# Nanobody mutations against an EVE domain-containing protein

Target, an EVE domain-containing protein: MPYLLKTEPDVYSIDDLERDRETIWDGVGNPQAVGYLARMPIGEMLVIYHTSGEKRATGLAKCVAVNAENPKVPEVRIRFVKKLKTPRTLAGMKEMKLFAESPLVRQGRLGVVPLTAAQYEWIAGQ

Starting nanobody binder, numbered sequentially: QVQLVETGGGLVQPGGSLRLSCTASGFTSSTKLMNWVRQAPGKGLEWLSGIKVKDDTPYYADSVKGRFTISRDNAKNTLYLQMNSLQPDDTAVYFCARAMLILGVVEFAYWGQGTQVTVSS

Predicted structure:
Amino acid sequence: MPYLLKTEPDVYSIDDLERDRETIWDGVGNPQAVGYLARMPIGEMLVIYHTSGEKRATGLAKCVAVNAENPKVPEVRIRFVKKLKTPRTLAGMKEMKLFAESPLVRQGRLGVVPLTAAQYEWIAGQ
Amino acid sequence: QVQLVETGGGLVQPGGSLRLSCTASGFTSSTKLMNWVRQAPGKGLEWLSGIKVKDDTPYYADSVKGRFTISRDNAKNTLYLQMNSLQPDDTAVYFCARAMLILGVVEFAYWGQGTQVTVSS
């Protein structure tokens, strides 16, 4: 099950991830989001989403390691895959039945969002 | 093991100033944002300020902009909050917190135990 990861682009953008190649995705406090990180499969595909004034999916990454020795504070290592040629906006996704039940639309404060395979393919499809 | 320890709280008269410190240890190199948050008696958590670890870019809530200044000393692994023009409604427990990547959010994985600030005449 793919996931969408929210980040403030002024703090850590898709360009920062491209430069770094890999980073640890941590510091998440919401129990629902923590649960998703703690149980994330290695090799899982990820969407990087820019919050605030952008509100759009901007790139893809992959989970390459998970440390959940303390499951309340999981550390997920992600690797840059690519930048999207056509970023997918929240406004656009809100108008689609495909996303109507997504936490991306319904839980604006959830920073780790599960995606269906169809949702992922639409975001990643260029 | 990740630890955050706040110091520098105390009793101050209205119009006074305090400088809070937060010493951090056990962090990996992945930390991107450090924050100050407070909780007034009987109220919820309020995000006050954040600082980007990469380049020390500061961010402020409107409620403290112009009165509070966030800063870091990288060599000492210490985060600061300079608080000026303090008023009674600034009375709270102040926490430093290691951020998630979203500004203004008060749901952090790592917190200190807090330091009490009391502003009274």

All structures and binding effects here are computed estimates, untested by experiment.

1. Q: Binder S30 and L33 in CDR1 touch target I24 and V11, respectively. In CDR3, A99 grazes target G27 and L103 meets target E8 and V11. How does a candidate with S30N, L33I, A99G and L103F stack up against the start? A: Ahead in predicted binding, so all four mutations are kept. I33 retains target V11, F103 adds a backbone hydrogen bond to target E8, and binder V105 reaches target R109. The added contacts may help, but no single mutation can be credited.

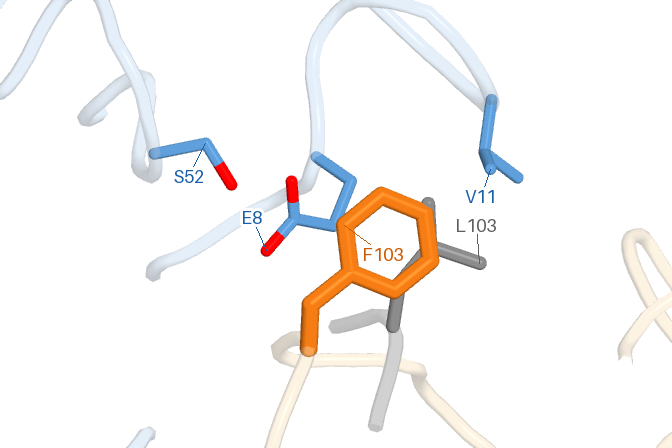
L103F beside target E8, V11 and S52, with the old side chain gray, the new one orange and the target blue. Dashes in these pictures mark polar contacts in a single prediction; a bond that most other predictions lack is treated as absent in the text.

2. Q: Binder K32 in CDR1 rests against target Y12 and hydrogen-bonds to target T23 and the I24 backbone, while G99 grazes target G27. Could K32I with G99Q boost affinity? A: No, predicted binding falls sharply, and both are dropped. No reliable pose emerges. Isoleucine cannot make lysine's side-chain hydrogen bonds, though glutamine's bulk could also matter.

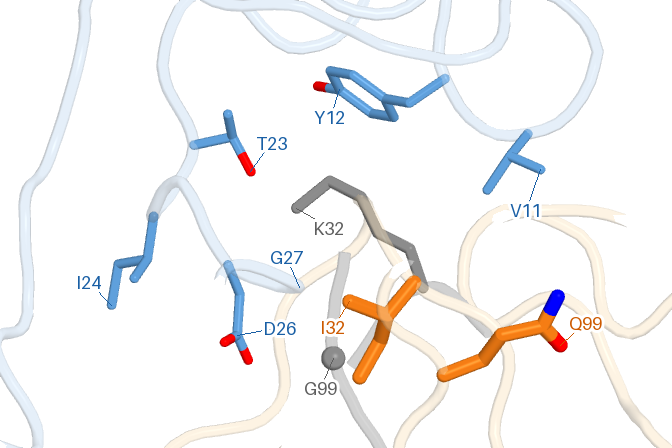
K32I and G99Q with target Y12, T23, I24 and G27.

3. Q: Binder Y59 in CDR2 touches target D10 and V11 and hydrogen-bonds to the D10 backbone, while V105 meets target R109. Could you check whether Y59F with V105I gives the target a stronger partner? A: Yes, a stronger one is predicted, and it becomes the best design so far. Both positions keep their packing, although F59 loses the hydrogen bond. The hydroxyl seems dispensable, but the contacts do not explain the gain.

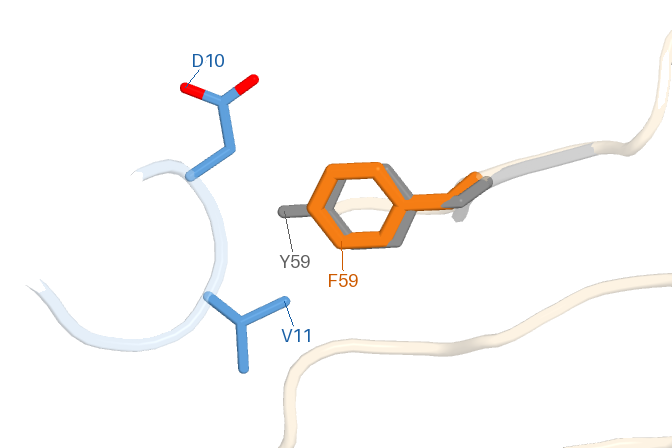
Y59F beside target D10 and V11.

4. Q: Binder K32 holds target Y12, T23 and I24, and Y110 in CDR3 leans on target V73. Is the binder worse after K32T and Y110Q? A: Yes, it is predicted to bind far worse. T32 only brushes target D26 and G27, and Q110 scarcely reaches target V73. Binder T31 takes over contacts with target Y12 and I24, apparently without making up the loss.

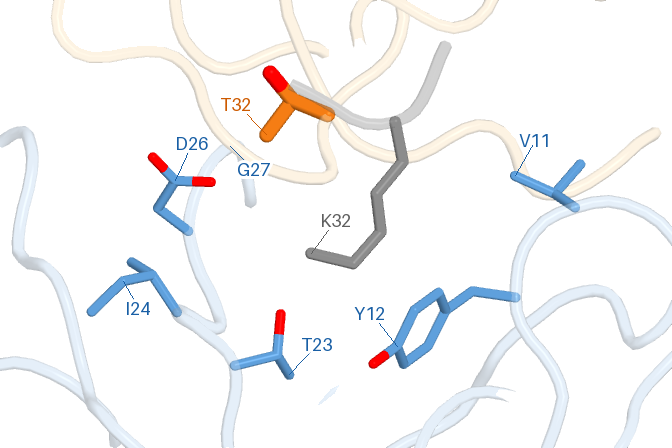
K32T among target Y12, T23, I24, D26 and G27.

5. Q: Binder D56 in CDR2 has no lasting target contact, whereas K32 engages target Y12, T23 and I24. How does K32G with D56G compare with the best design so far? A: Far behind in predicted binding. The model finds no dependable pose. Losing the lysine's contacts is the likelier cause, though glycine could loosen either loop.

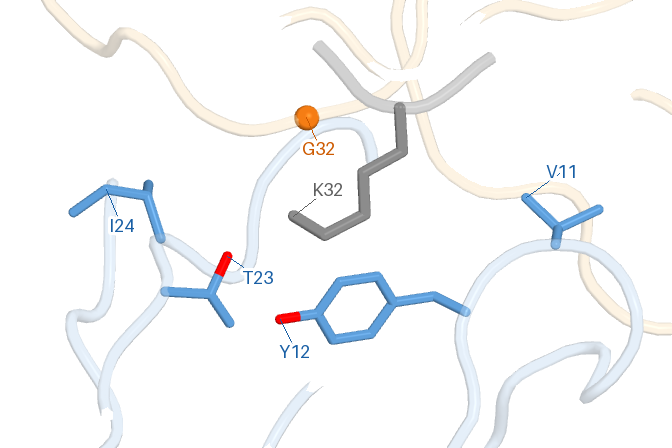
K32G beside target V11, Y12, T23 and I24.

6. Q: Could K32H and I105Y raise affinity, replacing the lysine at target Y12, T23 and I24 and the isoleucine at target R109? A: No, they likely reduce binding greatly. H32 hydrogen-bonds to target D26 instead, while Y105 stays against target R109. Histidine is polar but shorter and mostly neutral, so it probably cannot fill lysine's role.

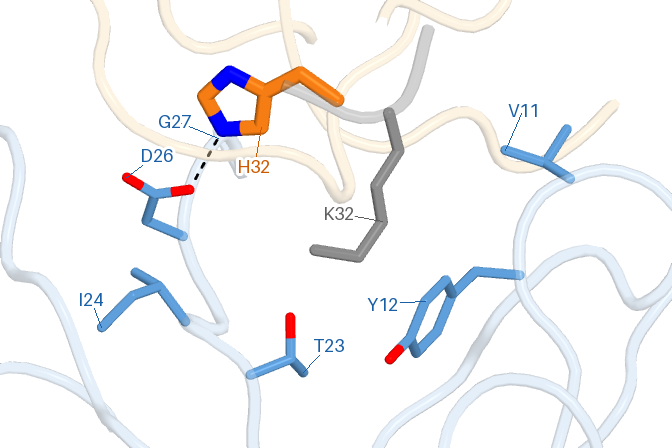
K32H with target Y12, T23, I24 and D26.

7. Q: In binder CDR3, R98 forms a salt bridge with target D26, E107 hydrogen-bonds to target G29 and N30, and F108 skims target G27 and G29. Do R98Y, E107T and F108A, plus K32L at the lysine touching target Y12, make a stronger partner? A: No, a much weaker one is predicted. Its placement is uncertain. Removing both the salt-bridging charge and lysine's hydrogen-bonding group plausibly contributes.

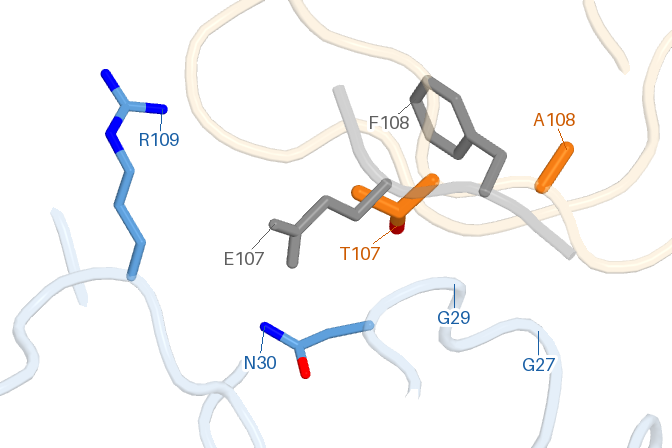
E107T and F108A near target G27, G29, N30 and R109.

8. Q: Binder M100 in CDR3 lies against target W25 and V28, with a backbone hydrogen bond to target G27. N30 and K32 contact target I24, and G99 grazes target G27. Is binding worse after N30S, K32G, G99A and M100R? A: Yes, far worse in the prediction. No trustworthy pose results. S30 and A99 merely restore starting residues, so suspicion falls on the missing lysine and the new charge at 100.

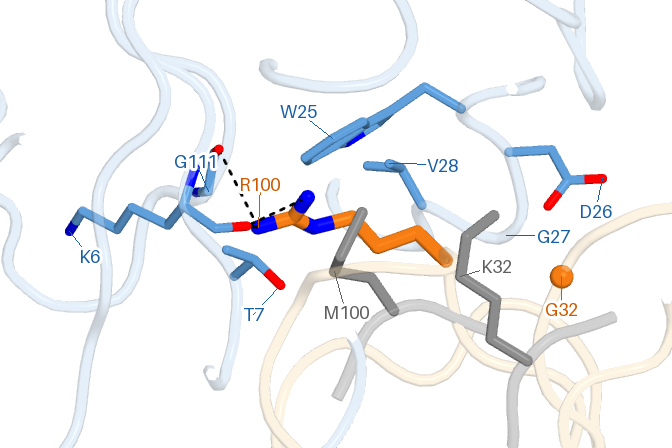
M100R and K32G with target T7, W25, D26, G27 and V28.

9. Q: Binder L101 in CDR3 lightly touches target E8 and V11, and A109 hugs target G27, their backbones hydrogen-bonded. K32 and M100 meet target Y12 and W25, respectively. Where does a candidate with K32G, M100R, L101N and A109D rank? A: Far behind the best design so far in predicted binding. Its contacts cannot be assigned reliably. Making three nonpolar CDR3 residues polar or charged may compound the loss of lysine.

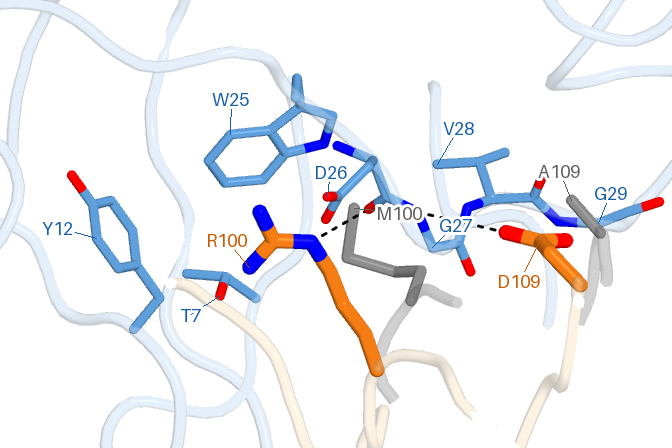
M100R and A109D near target W25, D26, G27, V28 and G29.

10. Q: Could just K32G and A109D improve affinity, changing the residues that face target Y12 and G27? A: No, predicted binding again drops steeply. The pose remains unresolved, so this pair is damaging even with binder M100 and L101 intact. Aspartate may sit poorly near acidic target D26, but K32G could account for the result alone.

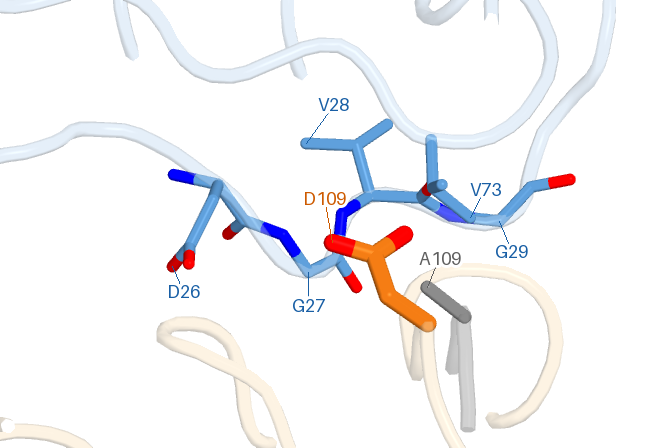
A109D laid onto the earlier design's pose, near target D26, G27, V28 and V73.

11. Q: Binder F59 covers target D10 and V11, and M100 meets target W25, G27 and V28. Would F59Y with M100R give the target a stronger partner? A: No, a far weaker one is predicted. Y59 keeps its packing and R100 adds target D26, but binder K32 loses its hydrogen bond to target I24. Since earlier designs tolerated Y59, arginine is the likelier culprit, perhaps by disturbing the lysine.

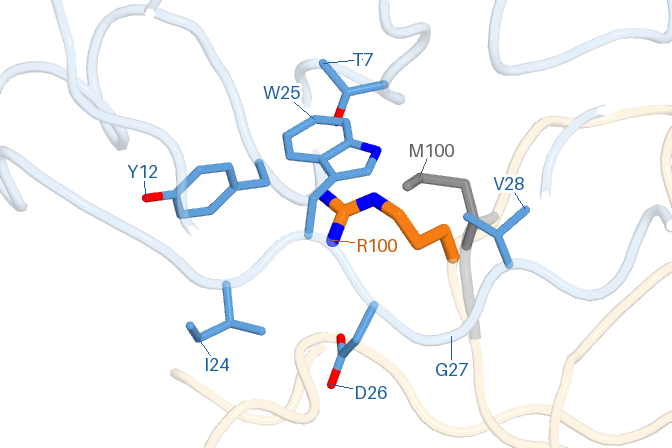
M100R among target Y12, I24, W25, D26 and V28.

12. Q: Binder I33 touches target V11, and F103 touches target E8. Is the binder worse after I33Y and F103N? A: Yes, its computed binding is much worse. The model cannot place it with confidence. Tyrosine may crowd target V11, though the asparagine's effect cannot be separated out.

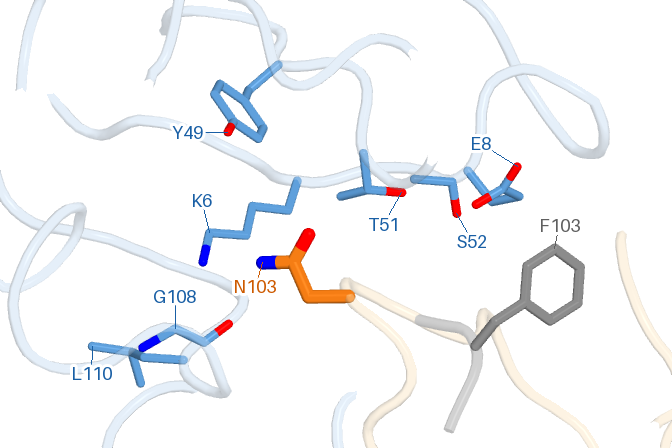
F103N laid onto the earlier design's pose, near target K6, E8, Y49 and S52.

13. Q: Binder F103 rests on target E8, and I105 on target R109. How does F103G with I105V measure up to the best design so far? A: Ahead in predicted binding, and both mutations carry forward. G103 makes no persistent contact, and V105 keeps target R109. Binder M100 moves from target W25 and V28 to target T7, E8 and V11, suggesting that the smaller residues let CDR3 settle more favorably.

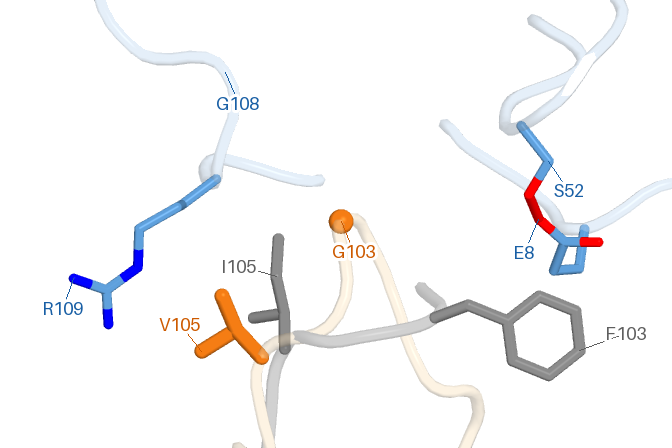
I105V and F103G with target E8, S52, G108 and R109.

14. Q: Binder S29 in CDR1 has no stable target contact, and F108 only skims target G27 and G29. Could S29G with F108Y boost affinity? A: No, it likely lowers binding sharply. Neither position changes its contacts. Binder K32 gains a salt bridge to target D26, but M100 trades target E8 and V11 for W25, and binder I102 leaves target T7. An indirect change in loop shape may be responsible.

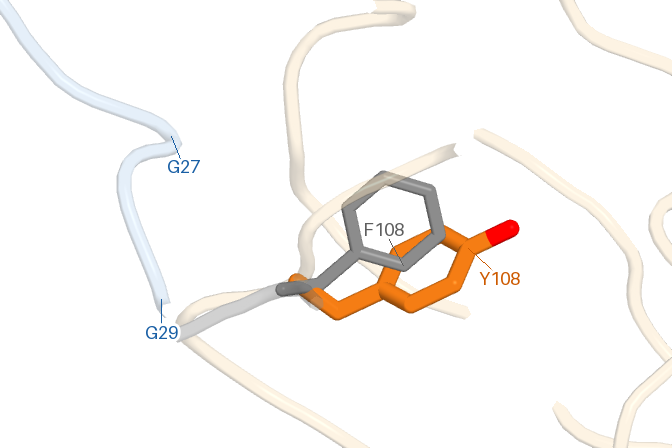
F108Y beside target G27 and G29.

15. Q: Binder V105 touches target R109, while E107 forms a salt bridge with that arginine and hydrogen-bonds to target G29 and N30. Can you tell whether V105D with E107S makes a stronger partner? A: The prediction is a roughly equivalent one, so neither is kept. D105 touches target R109 and hydrogen-bonds to target N30, and S107 bonds through its backbone to target G29 and N30. The new bonds may offset the lost salt bridge.

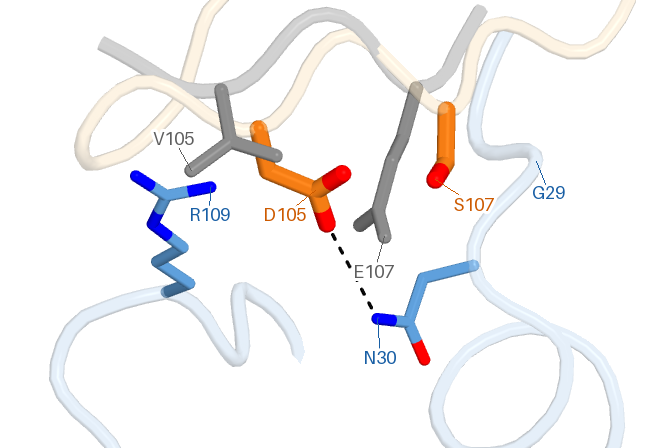
E107S and V105D with target G29, N30 and R109.

16. Q: Binder K52 and F59 in CDR2 both contact target D10 and V11, M100 meets target T7, E8 and V11, and K32 holds target Y12, T23 and I24. Is binding worse after K32G, K52R, F59Y and M100R? A: Yes, it is predicted to be far worse. No convincing pose appears. The other three mutations all occur in earlier poor candidates, so this says little about K52R.

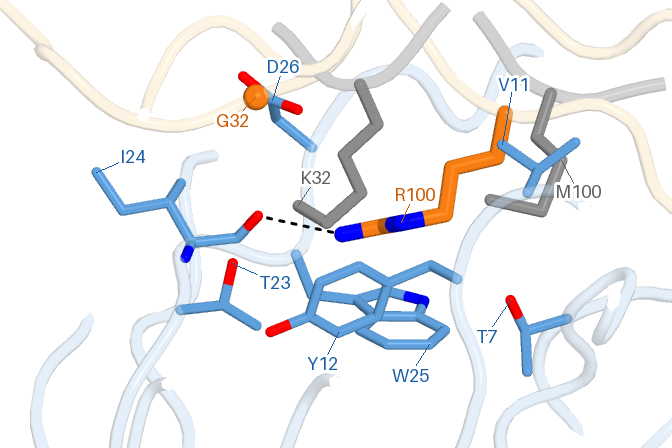
M100R and K32G with target T7, V11, Y12, T23 and I24.

17. Q: Binder K32 bonds to target T23 and I24, and neighboring I33 meets target V11. How does K32I with I33M stack up against the best design so far? A: Far behind in modeled binding. I32 still touches target Y12 and M33 keeps target V11, but lysine's hydrogen bonds vanish and binder M100 leaves target T7 and E8. Nonpolar contact alone seems insufficient at 32.

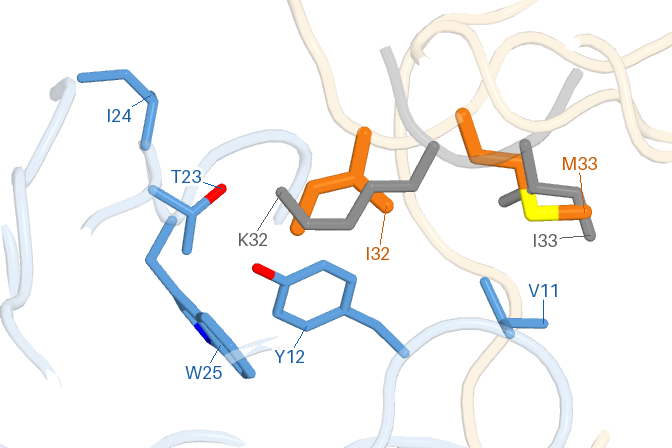
K32I and I33M beside target V11, Y12, T23 and I24.

18. Q: Could K32V and F59K increase affinity, replacing the lysine at target Y12, T23 and I24 and the ring over target D10 and V11? A: No, a large loss is predicted. The binder shifts, with V32 against target D26, K59 lacking a lasting contact, and binder F27 meeting target I24, D26 and E75. Removing supports in both CDR1 and CDR2 probably lets it slide.

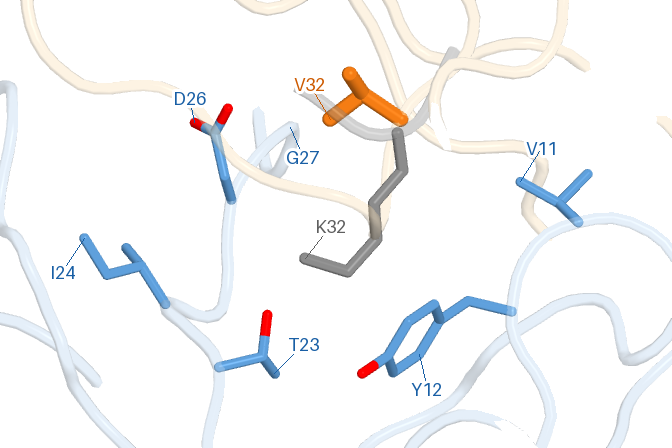
K32V among target Y12, T23, I24 and D26.

The best design overall is candidate 13, which differs from the start by S30N, L33I, Y59F, A99G and L103G. Its interface is modeled with confidence, and it is predicted to bind far better than the start.

Final sequence: QVQLVETGGGLVQPGGSLRLSCTASGFTSNTKIMNWVRQAPGKGLEWLSGIKVKDDTPFYADSVKGRFTISRDNAKNTLYLQMNSLQPDDTAVYFCARGMLIGGVVEFAYWGQGTQVTVSS

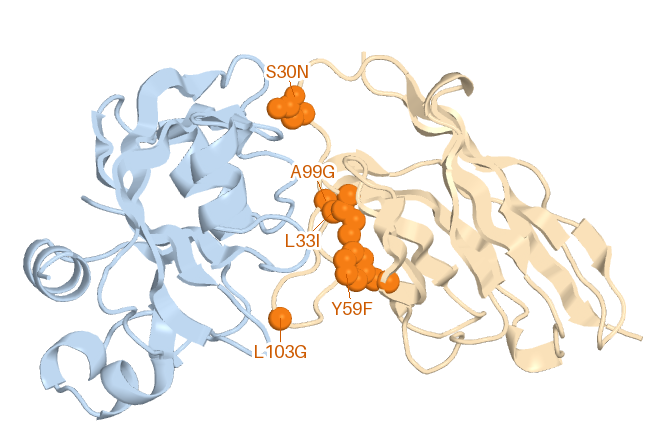
The final complex, with the target pale blue, the binder pale orange and side chains that differ from the start as orange spheres.

Against this target, the predictions favor lysine at binder position 32, long enough to lie along target Y12 while donating hydrogen bonds to target T23 and I24. Every candidate replacing it fares far worse, although each carries other mutations too. The favored design surrounds target V11 with nonpolar binder I33, F59 and M100. Binder K52 bonds to the target D10 backbone, and R98 pairs with target D26.

Further along CDR3, the predictions favor nonpolar I102 against target K6 and T7, glycine at 103 together with V105, small A109 against target G27, and aromatic Y110 against target V73. Binder E107 engages target N30 and R109, though D105 with S107 is predicted to serve about as well. The predictions argue against arginine at 100 and against the pairs I33Y with F103N and S29G with F108Y, the last a reminder that residues with little target contact can still matter.